# A minibinder against a Sel1 repeat protein from Acinetobacter gerneri

Target sequence: MKKITLFICSIGLACSTLTQAANNQTTDRDDCQSAAWYSLAAERGDATAQYKLGMMYFNGDEVKTDYKKAFALLNSAAAQNNAQAQYHLATAYEMGIGTQANSQTAFNWYLKAANLGNAKAQYKVADMYQTGQGVAQDHAIAQVWYQKAANQGNTLAQSALNR

Starting binder: MSEREEDRINALLQRLSNIGLDILEERGYELSEDDYNDFMMEMGYRFQQAQAAGEFDLLARSPAAARAFARQVVREFLPEYQGVKQ

The predicted pose of the binder on its target:
């Protein structure tokens, strides 16, 4: 589990200085530095760092859970076409975590991630077309998106095509 | 919401999350980063529903209720799991 490592890292201002002070610790150094490292890169606009830090705030990894801060970071990364951030931002809108639930907004973000090739998002787009959630129901379009997700190994999409 | 109340809520969420992760590990599931993130989002969602239903004190006081809750979250998560069960 990451919790003990996360606590130790959270007392340091800069992980590079902490790793120098604890230089005899080998592999835990990367885990120890994750939130501090991503925070520096995220402030400079790095979309991957914004996504990683956003998920750390969501999960409570090295930081206290903060859904509002997680949502803001995911939104920043998603705006820079990070497909993983777009997928999880869509999930946050669907579930109403860190924001008010909105199926139409969720669908729009899932569609963006799906167009970038995110297989889980392709399945969600297919399922939302199939059920008419957040978008007008269209079974033919749903089948196209299920096939795309299934081609990437998504097991729920494979099951949906076999019905 | 006060900082102390936020700390209590966060601590319970983390405890429930760890119970769920332990259940997955005991059952032989290994989580990729993507699977871990999906599980944690399901946990956050279900915890939010439990808070709205007034179940916070029960989950905080009863280890049996906490385990049952985490078990249910695992059940909701497993259909989305894309990894290889060990």
């Amino acid at each position: 589990m990451k919790k003990i490592t996360l606590f130790i890292c959270s007392i340091g201002l800069a992980c590079s200085t902490l790793t120098q002070a604890a230089n005899n610790q080998t592999t835990d150094r990367d885990d120890c530095q994750s939130a501090a490292w991503y925070s520096l890169a995220a402030e400079r606009g790095d979309a991957t760092a914004q996504y990683k830090l956003g998920m750390m705030y969501f999960n409570g990894d090295e930081v206290k859970t903060d859904y509002k801060k997680a949502f803001a970071l995911l939104n920043s990364a998603a705006a820079q076409n990070n497909a993983q951030a777009q997928y999880h931002l869509a999930t946050a809108y669907e579930m109403g975590i860190g924001t008010q639930a909105n199926s139409q907004t969720a669908f729009n973000w899932y569609l963006k991630a799906a167009n970038l090739g995110n297989a889980k998002a392709q399945y969600k787009v297919a399922d939302m077309y199939q059920t008419g959630q957040g978008v007008a129901q269209d079974h033919a379009i749903a089948q196209v998106w299920y096939q795309k997700a299934a081609n990437q190994g998504n097991t729920l999409a494979q099951s949906a095509l076999n019905r | 919401m006060s900082e102390r109340e936020e700390d209590r809520i966060n601590a319970l969420l983390q405890r429930l999350s760890n119970i769920g992760l332990d259940i997955l590990e005991e059952r032989g599931y290994e989580l990729s980063e993507d699977d871990y993130n999906d599980f944690m989002m399901e946990m956050g969602y279900r915890f939010q529903q439990a808070q709205a239903a007034g179940e916070f004190d029960l989950l905080a006081r009863s280890p049996a209720a906490a385990r049952a809750f985490a078990r249910q979250v695992v059940r909701e998560f497993l259909p989305e799991y894309q990894g290889v069960k060990q």

All structures and changes in binding described here were computed, and none was measured.

## Helix 2 and its supporting contacts

The first mutant was E33I/Y45N. In the starting design, the initial incumbent, E33 formed a salt bridge with target K52 and Y45 packed against target M95. Predicted affinity after the edits stood far below the incumbent's. I33 only grazed target S10, N45 still met M95, and binder N10 no longer packed on target K64. Losing the charge pair and the aromatic ring may both have mattered.

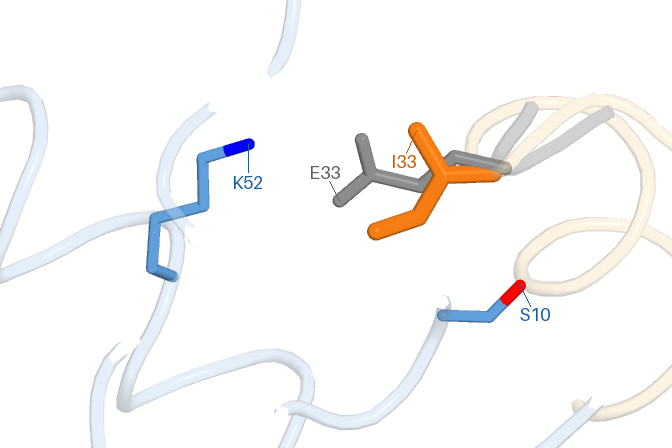
E33I with target S10 and K52, showing the old side chain in gray, the new one in orange and target residues in blue. Throughout, dashed lines are the polar contacts of just the one model drawn; a bond that most other predictions lack is treated as absent in the text.

E33Q/N37L replaced the same glutamate along with N37, which hydrogen-bonded to target Y51 and N59 and lay against target M55. Predicted binding deteriorated sharply. The mutant could not be placed reliably on the target, but glutamine lacks the charge for a salt bridge and leucine's side chain cannot form hydrogen bonds.

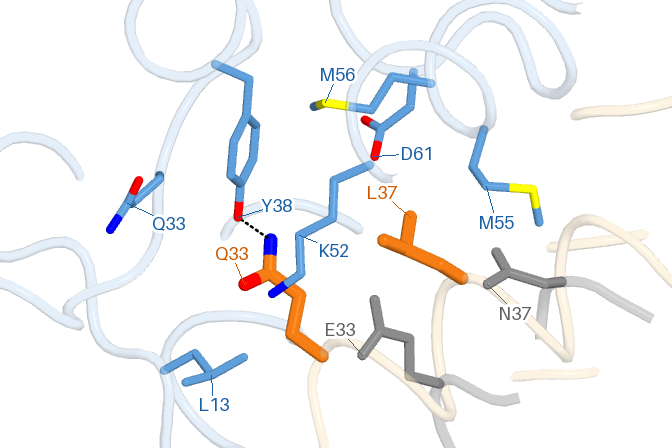
N37L and E33Q, with target residues including K52, M55 and D61.

L13Q/N37L paired that leucine with an edit in helix 1, where L13 brushed target T65 and Y67. For this mutant, computed affinity fell far below the incumbent's. Its binding mode was again uncertain. The shared N37L edit was the likely liability, although it was never tested alone.

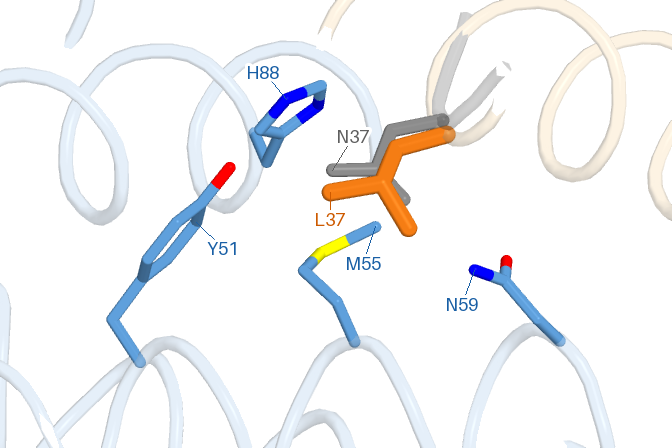
N37L overlaid on the earlier design's pose, with target Y51, M55, N59 and H88.

E3R/M41R/Y45L/Q82H altered M41, which nestled among target M55, F58, H88, T91 and A92. Of the other residues, E3 grazed target K64, Y45 met target M95, and Q82 hydrogen-bonded to the backbone of target T155. The mutant was predicted to underperform the incumbent badly. No dependable pose emerged. Placing a charged arginine in methionine's largely nonpolar site was a plausible cause, though the other edits may have contributed.

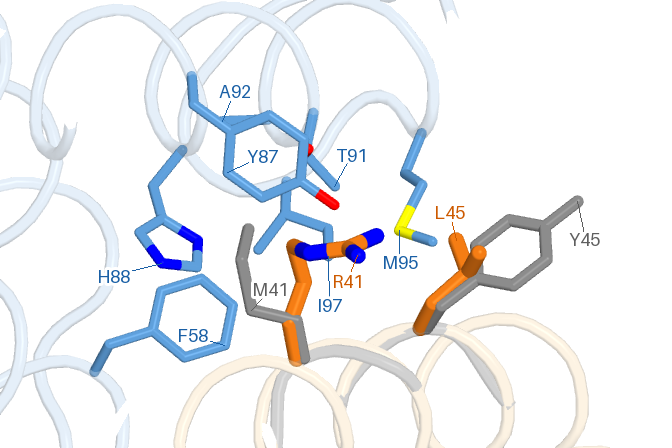
M41R and Y45L overlaid on the earlier design's pose, with target F58, H88, T91, A92 and M95 among those drawn.

## Helices 1 and 2 around target residues 52–67

L13V/Q14E changed the lightly engaged L13 and its neighbor Q14, which hydrogen-bonded to the backbone of target N59. In terms of predicted binding, it was a step backward from the incumbent. V13 grazed target Y67, E14 turned to pack and hydrogen-bond with target T65, and binder N10 lost its packing on target K64. Glutamate cannot donate a hydrogen bond as glutamine does, which may explain the switch to an apparently less useful partner.

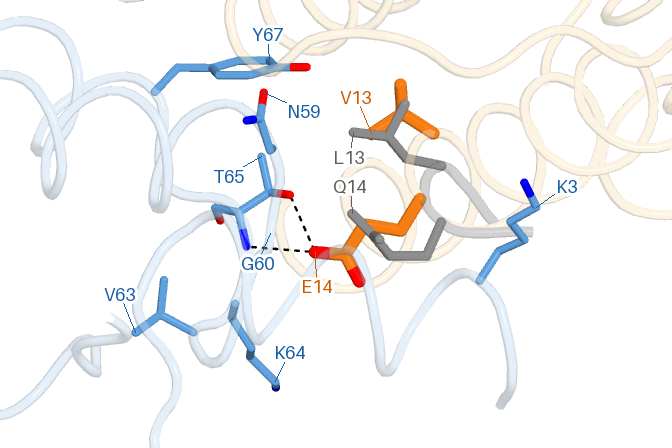
Q14E and L13V, with target N59, K64, T65 and Y67 among those drawn.

Y36R/N37Y replaced Y36, which packed on target N59 and D61 and hydrogen-bonded to D61, together with N37, the partner of target Y51 and N59. Modelled affinity stood well beneath the incumbent's, a large loss. R36 barely reached N59 and D61, forming no salt bridge. Y37 packed on target M55, F58 and H88 and bonded to the H88 backbone, while binder M41 lost its contact with H88. The bulky ring probably intruded on M41's site while giving up asparagine's hydrogen bonds.

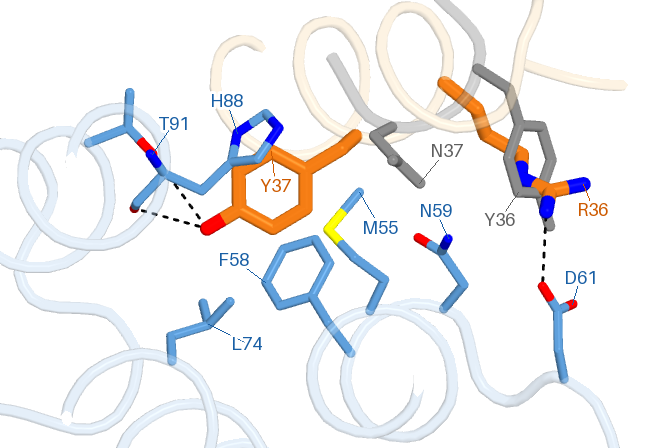
N37Y and Y36R, with target residues including M55, F58, N59, D61 and H88.

L13N/N18Y/E33T/Y81F combined another replacement of E33, the partner of target K52, with edits at weakly engaged positions. L13 skimmed target T65 and Y67, N18 target M1 and K3, and Y81 target T155. Predicted binding worsened greatly relative to the incumbent. N13 still grazed Y67, but the other new residues held no stable contact. The lost salt bridge was the most evident explanation.

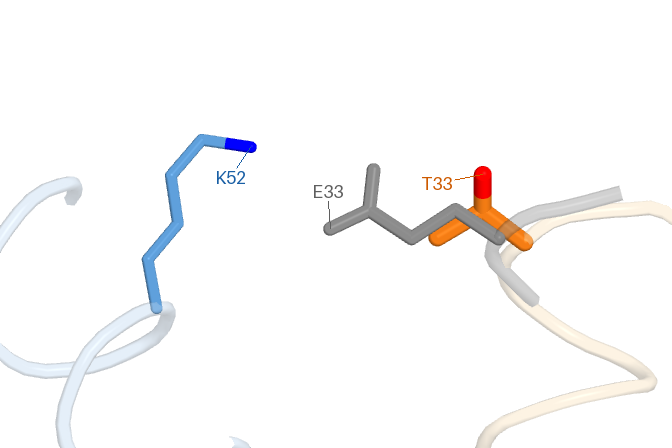
E33T beside target K52.

Q14K/M40A changed residues that both met target N59, Q14 through a backbone hydrogen bond and M40 through packing. For this mutant, expected affinity dropped steeply from the incumbent's. K14 bonded to the backbone of target G60 instead, and A40 lay against target F58. Binder N10 and Y36 also lost their packing on target K64 and D61, respectively. Releasing N59 seemed to loosen the surrounding interface.

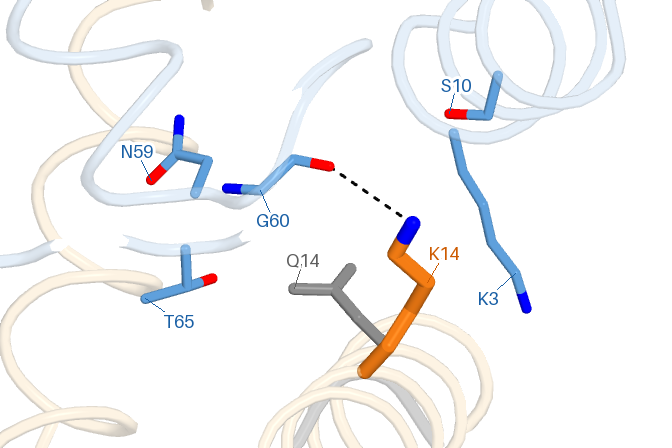
Q14K, with target N59, G60 and T65 among those drawn.

## Helices 2 and 4 along the target's later repeats

D34E/Q82F replaced D34, which hydrogen-bonded to target Q84, and Q82, which bonded to the backbone of target T155. The mutant was predicted to outperform the incumbent and took its place. E34 packed on target K120, whereas F82 only brushed target T155 and L156. Binder D38 gained packing and a hydrogen bond with target Y87, and N37 gained packing on target H88. The longer glutamate may have seated helix 2 better, although its effect was not separated from that of Q82F.

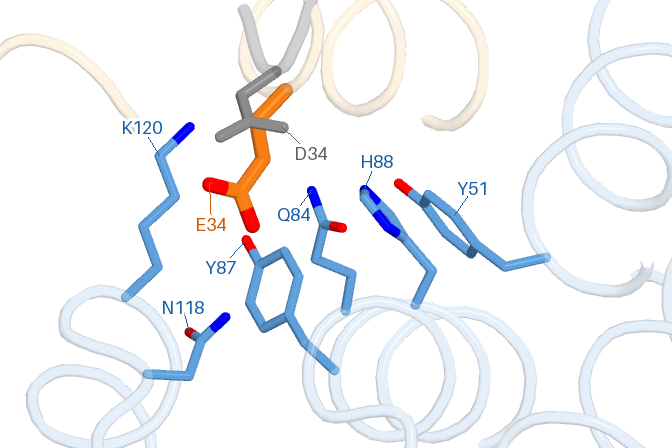
D34E, with target Q84, Y87, N118 and K120 among those drawn.

E25P/G83M changed E25, which had no lasting target contact, and G83, a loop residue that grazed target L156. For predicted binding, this was a setback from the new incumbent. P25 made no stable contact and M83 skimmed target S159. Binder E80 gained packing on L156, but D38 lost its hold on target Y87. Proline in helix 1 or the loss of a flexible glycine may have disturbed the fit indirectly.

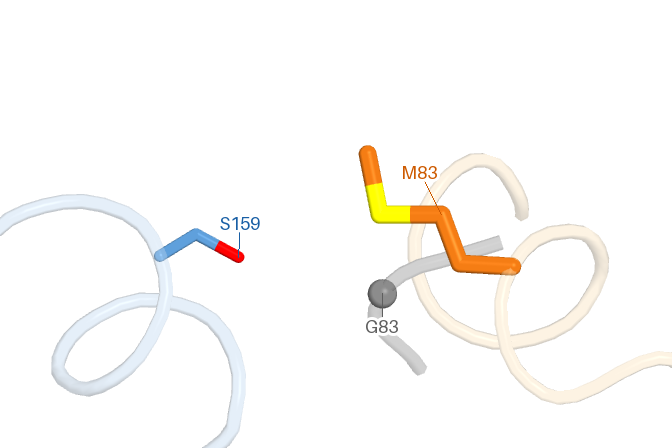
G83M near target S159, with the old binder overlaid on the new pose.

## The flanks at target T65 and M95

L13R/Y45R put arginines in place of L13, at the edge of target T65 and Y67, and Y45, on target M95. Computed affinity stood below the incumbent's. R13 hydrogen-bonded to T65 and Y67. R45 kept the M95 contact and formed a salt bridge with target E94, but came near the like charge of target K124. The binder shifted, and E34 left target K120 for Y51 and Q84, while D38 lost its hydrogen bond to target Y87. The new polar contacts apparently did not repay this displacement.

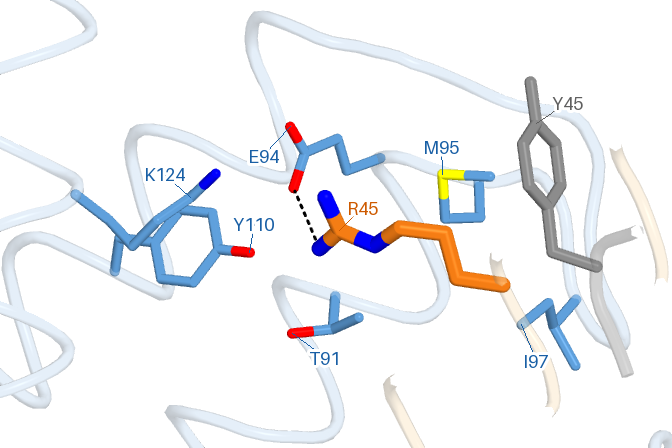
Y45R, with target E94, M95 and K124 among those drawn.

E33D/Y45F made conservative changes to the partners of target K52 and M95. Predicted binding deteriorated greatly against the incumbent. F45 still packed on M95, but D33 had no stable contact. Aspartate was probably too short to reach K52, suggesting that charge alone was insufficient, though the lost tyrosine hydroxyl may also have counted.

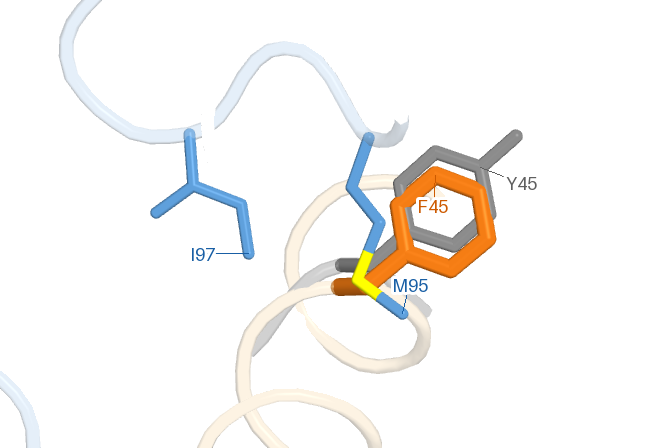
Y45F with target M95 and I97.

E3K/N10Q/E80K replaced N10, which hydrogen-bonded to the backbone of target T65, and E3 and E80, which grazed target K64 and L156, respectively. For this mutant, predicted affinity rose above the incumbent's, and the edits were carried forward. Q10 packed on K64, K3 had no stable contact, and K80 brushed target M95 and L156. Glutamine's extra reach may have helped, as might the more positive overall charge.

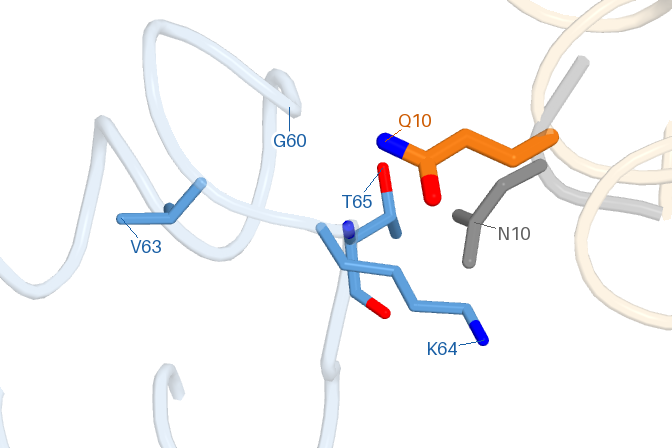
N10Q with target G60, V63, K64 and T65.

E42Y/S62D/P79E/K85P changed E42, which packed on target M95, P79, which skimmed target L156, and the loop residues S62 and K85, which had no lasting target contact. The mutant outperformed the incumbent in the prediction and replaced it. Y42 packed on M95, E79 still skimmed L156, and the loop positions stayed unengaged. An aromatic ring plausibly suited methionine better than a carboxylate did, but the nearly unchanged contacts did not establish the cause.

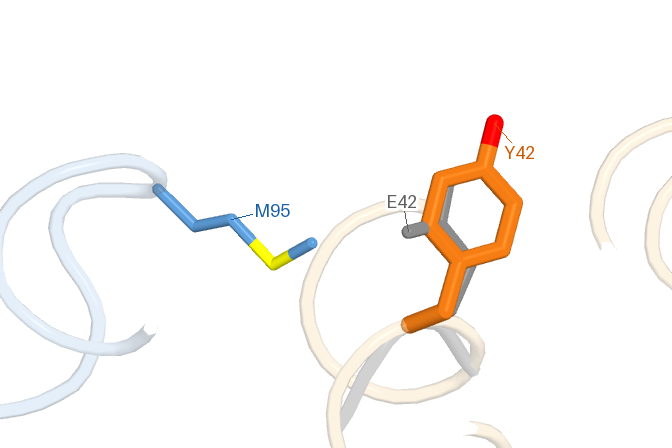
E42Y beside target M95.

## The face of helix 2

E34Q/Y36F/D38Q/Y45L removed acidic and hydroxyl groups along the helix. E34 packed on target Y87 and K120 and hydrogen-bonded to target N118. D38 formed a salt bridge with K120 and hydrogen bonds with target Y87 and H88. Y36 engaged target N59 and D61, and Y45 covered target M95 and I97.

In terms of predicted binding, the mutant was a large step backward from the incumbent. Q34 kept Y87 and N118, and Q38 bonded to Y87 and target T91, but neither held K120. F36 barely reached N59, L45 kept only M95, and binder Q14 lost its bond to N59. A new hydrogen bond from the backbone of binder Y81 to K120 evidently did not offset these losses.

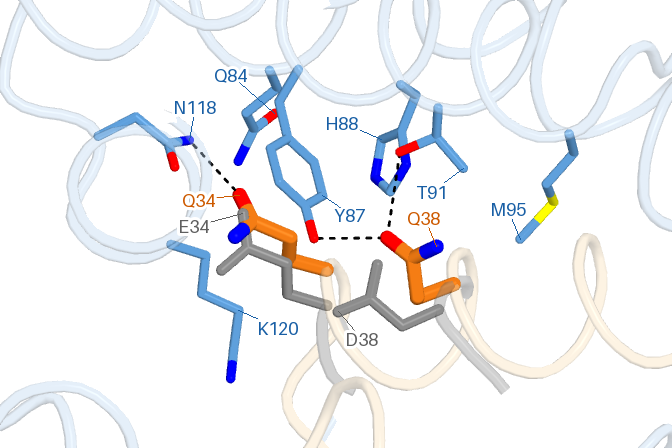
E34Q and D38Q, with target Y87, H88, T91, N118 and K120 among those drawn.

## The best design and the target's preferences

The best design carried D34E/Q82F, E3K/N10Q/E80K and E42Y/S62D/P79E/K85P. Its modelled interface was confident, and its predicted binding was far better than that of the starting design.

Best sequence: MSKREEDRIQALLQRLSNIGLDILEERGYELSEEDYNDFMMYMGYRFQQAQAAGEFDLLARDPAAARAFARQVVREFLEKYFGVPQ

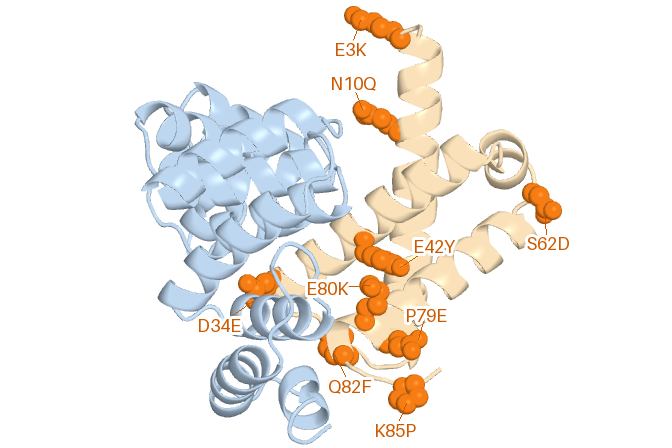
The whole final complex, with the target in pale blue, the binder in pale orange and side chains that differ from the start as orange spheres.

Because edits always came in groups, preferences at single positions remained inferences. The predictions favored an interface carried by binder helix 2, with acidic residues facing target lysines: a full-length glutamate at 33 for K52, and E34, D35 and D38 around K120. At the center, they favored a compact amide at 37 for target Y51 and N59, methionine at 40 against N59, and methionine at 41 in the site lined by target M55, F58, H88, T91, A92 and I97. Tyrosines suited the flanks, at 36 for target D61 and at 42 and 45 around target M95. Helix 1 added D7 for target K64 and glutamines at 10 and 14 for the backbones of target T65 and N59.

The predictions disfavored mutants that shortened or neutralized E33, neutralized positions 34 and 38, put leucine or tyrosine at 37, charged positions 14 or 41, or replaced Y36 or Y45. New contacts tended not to help when they displaced established ones.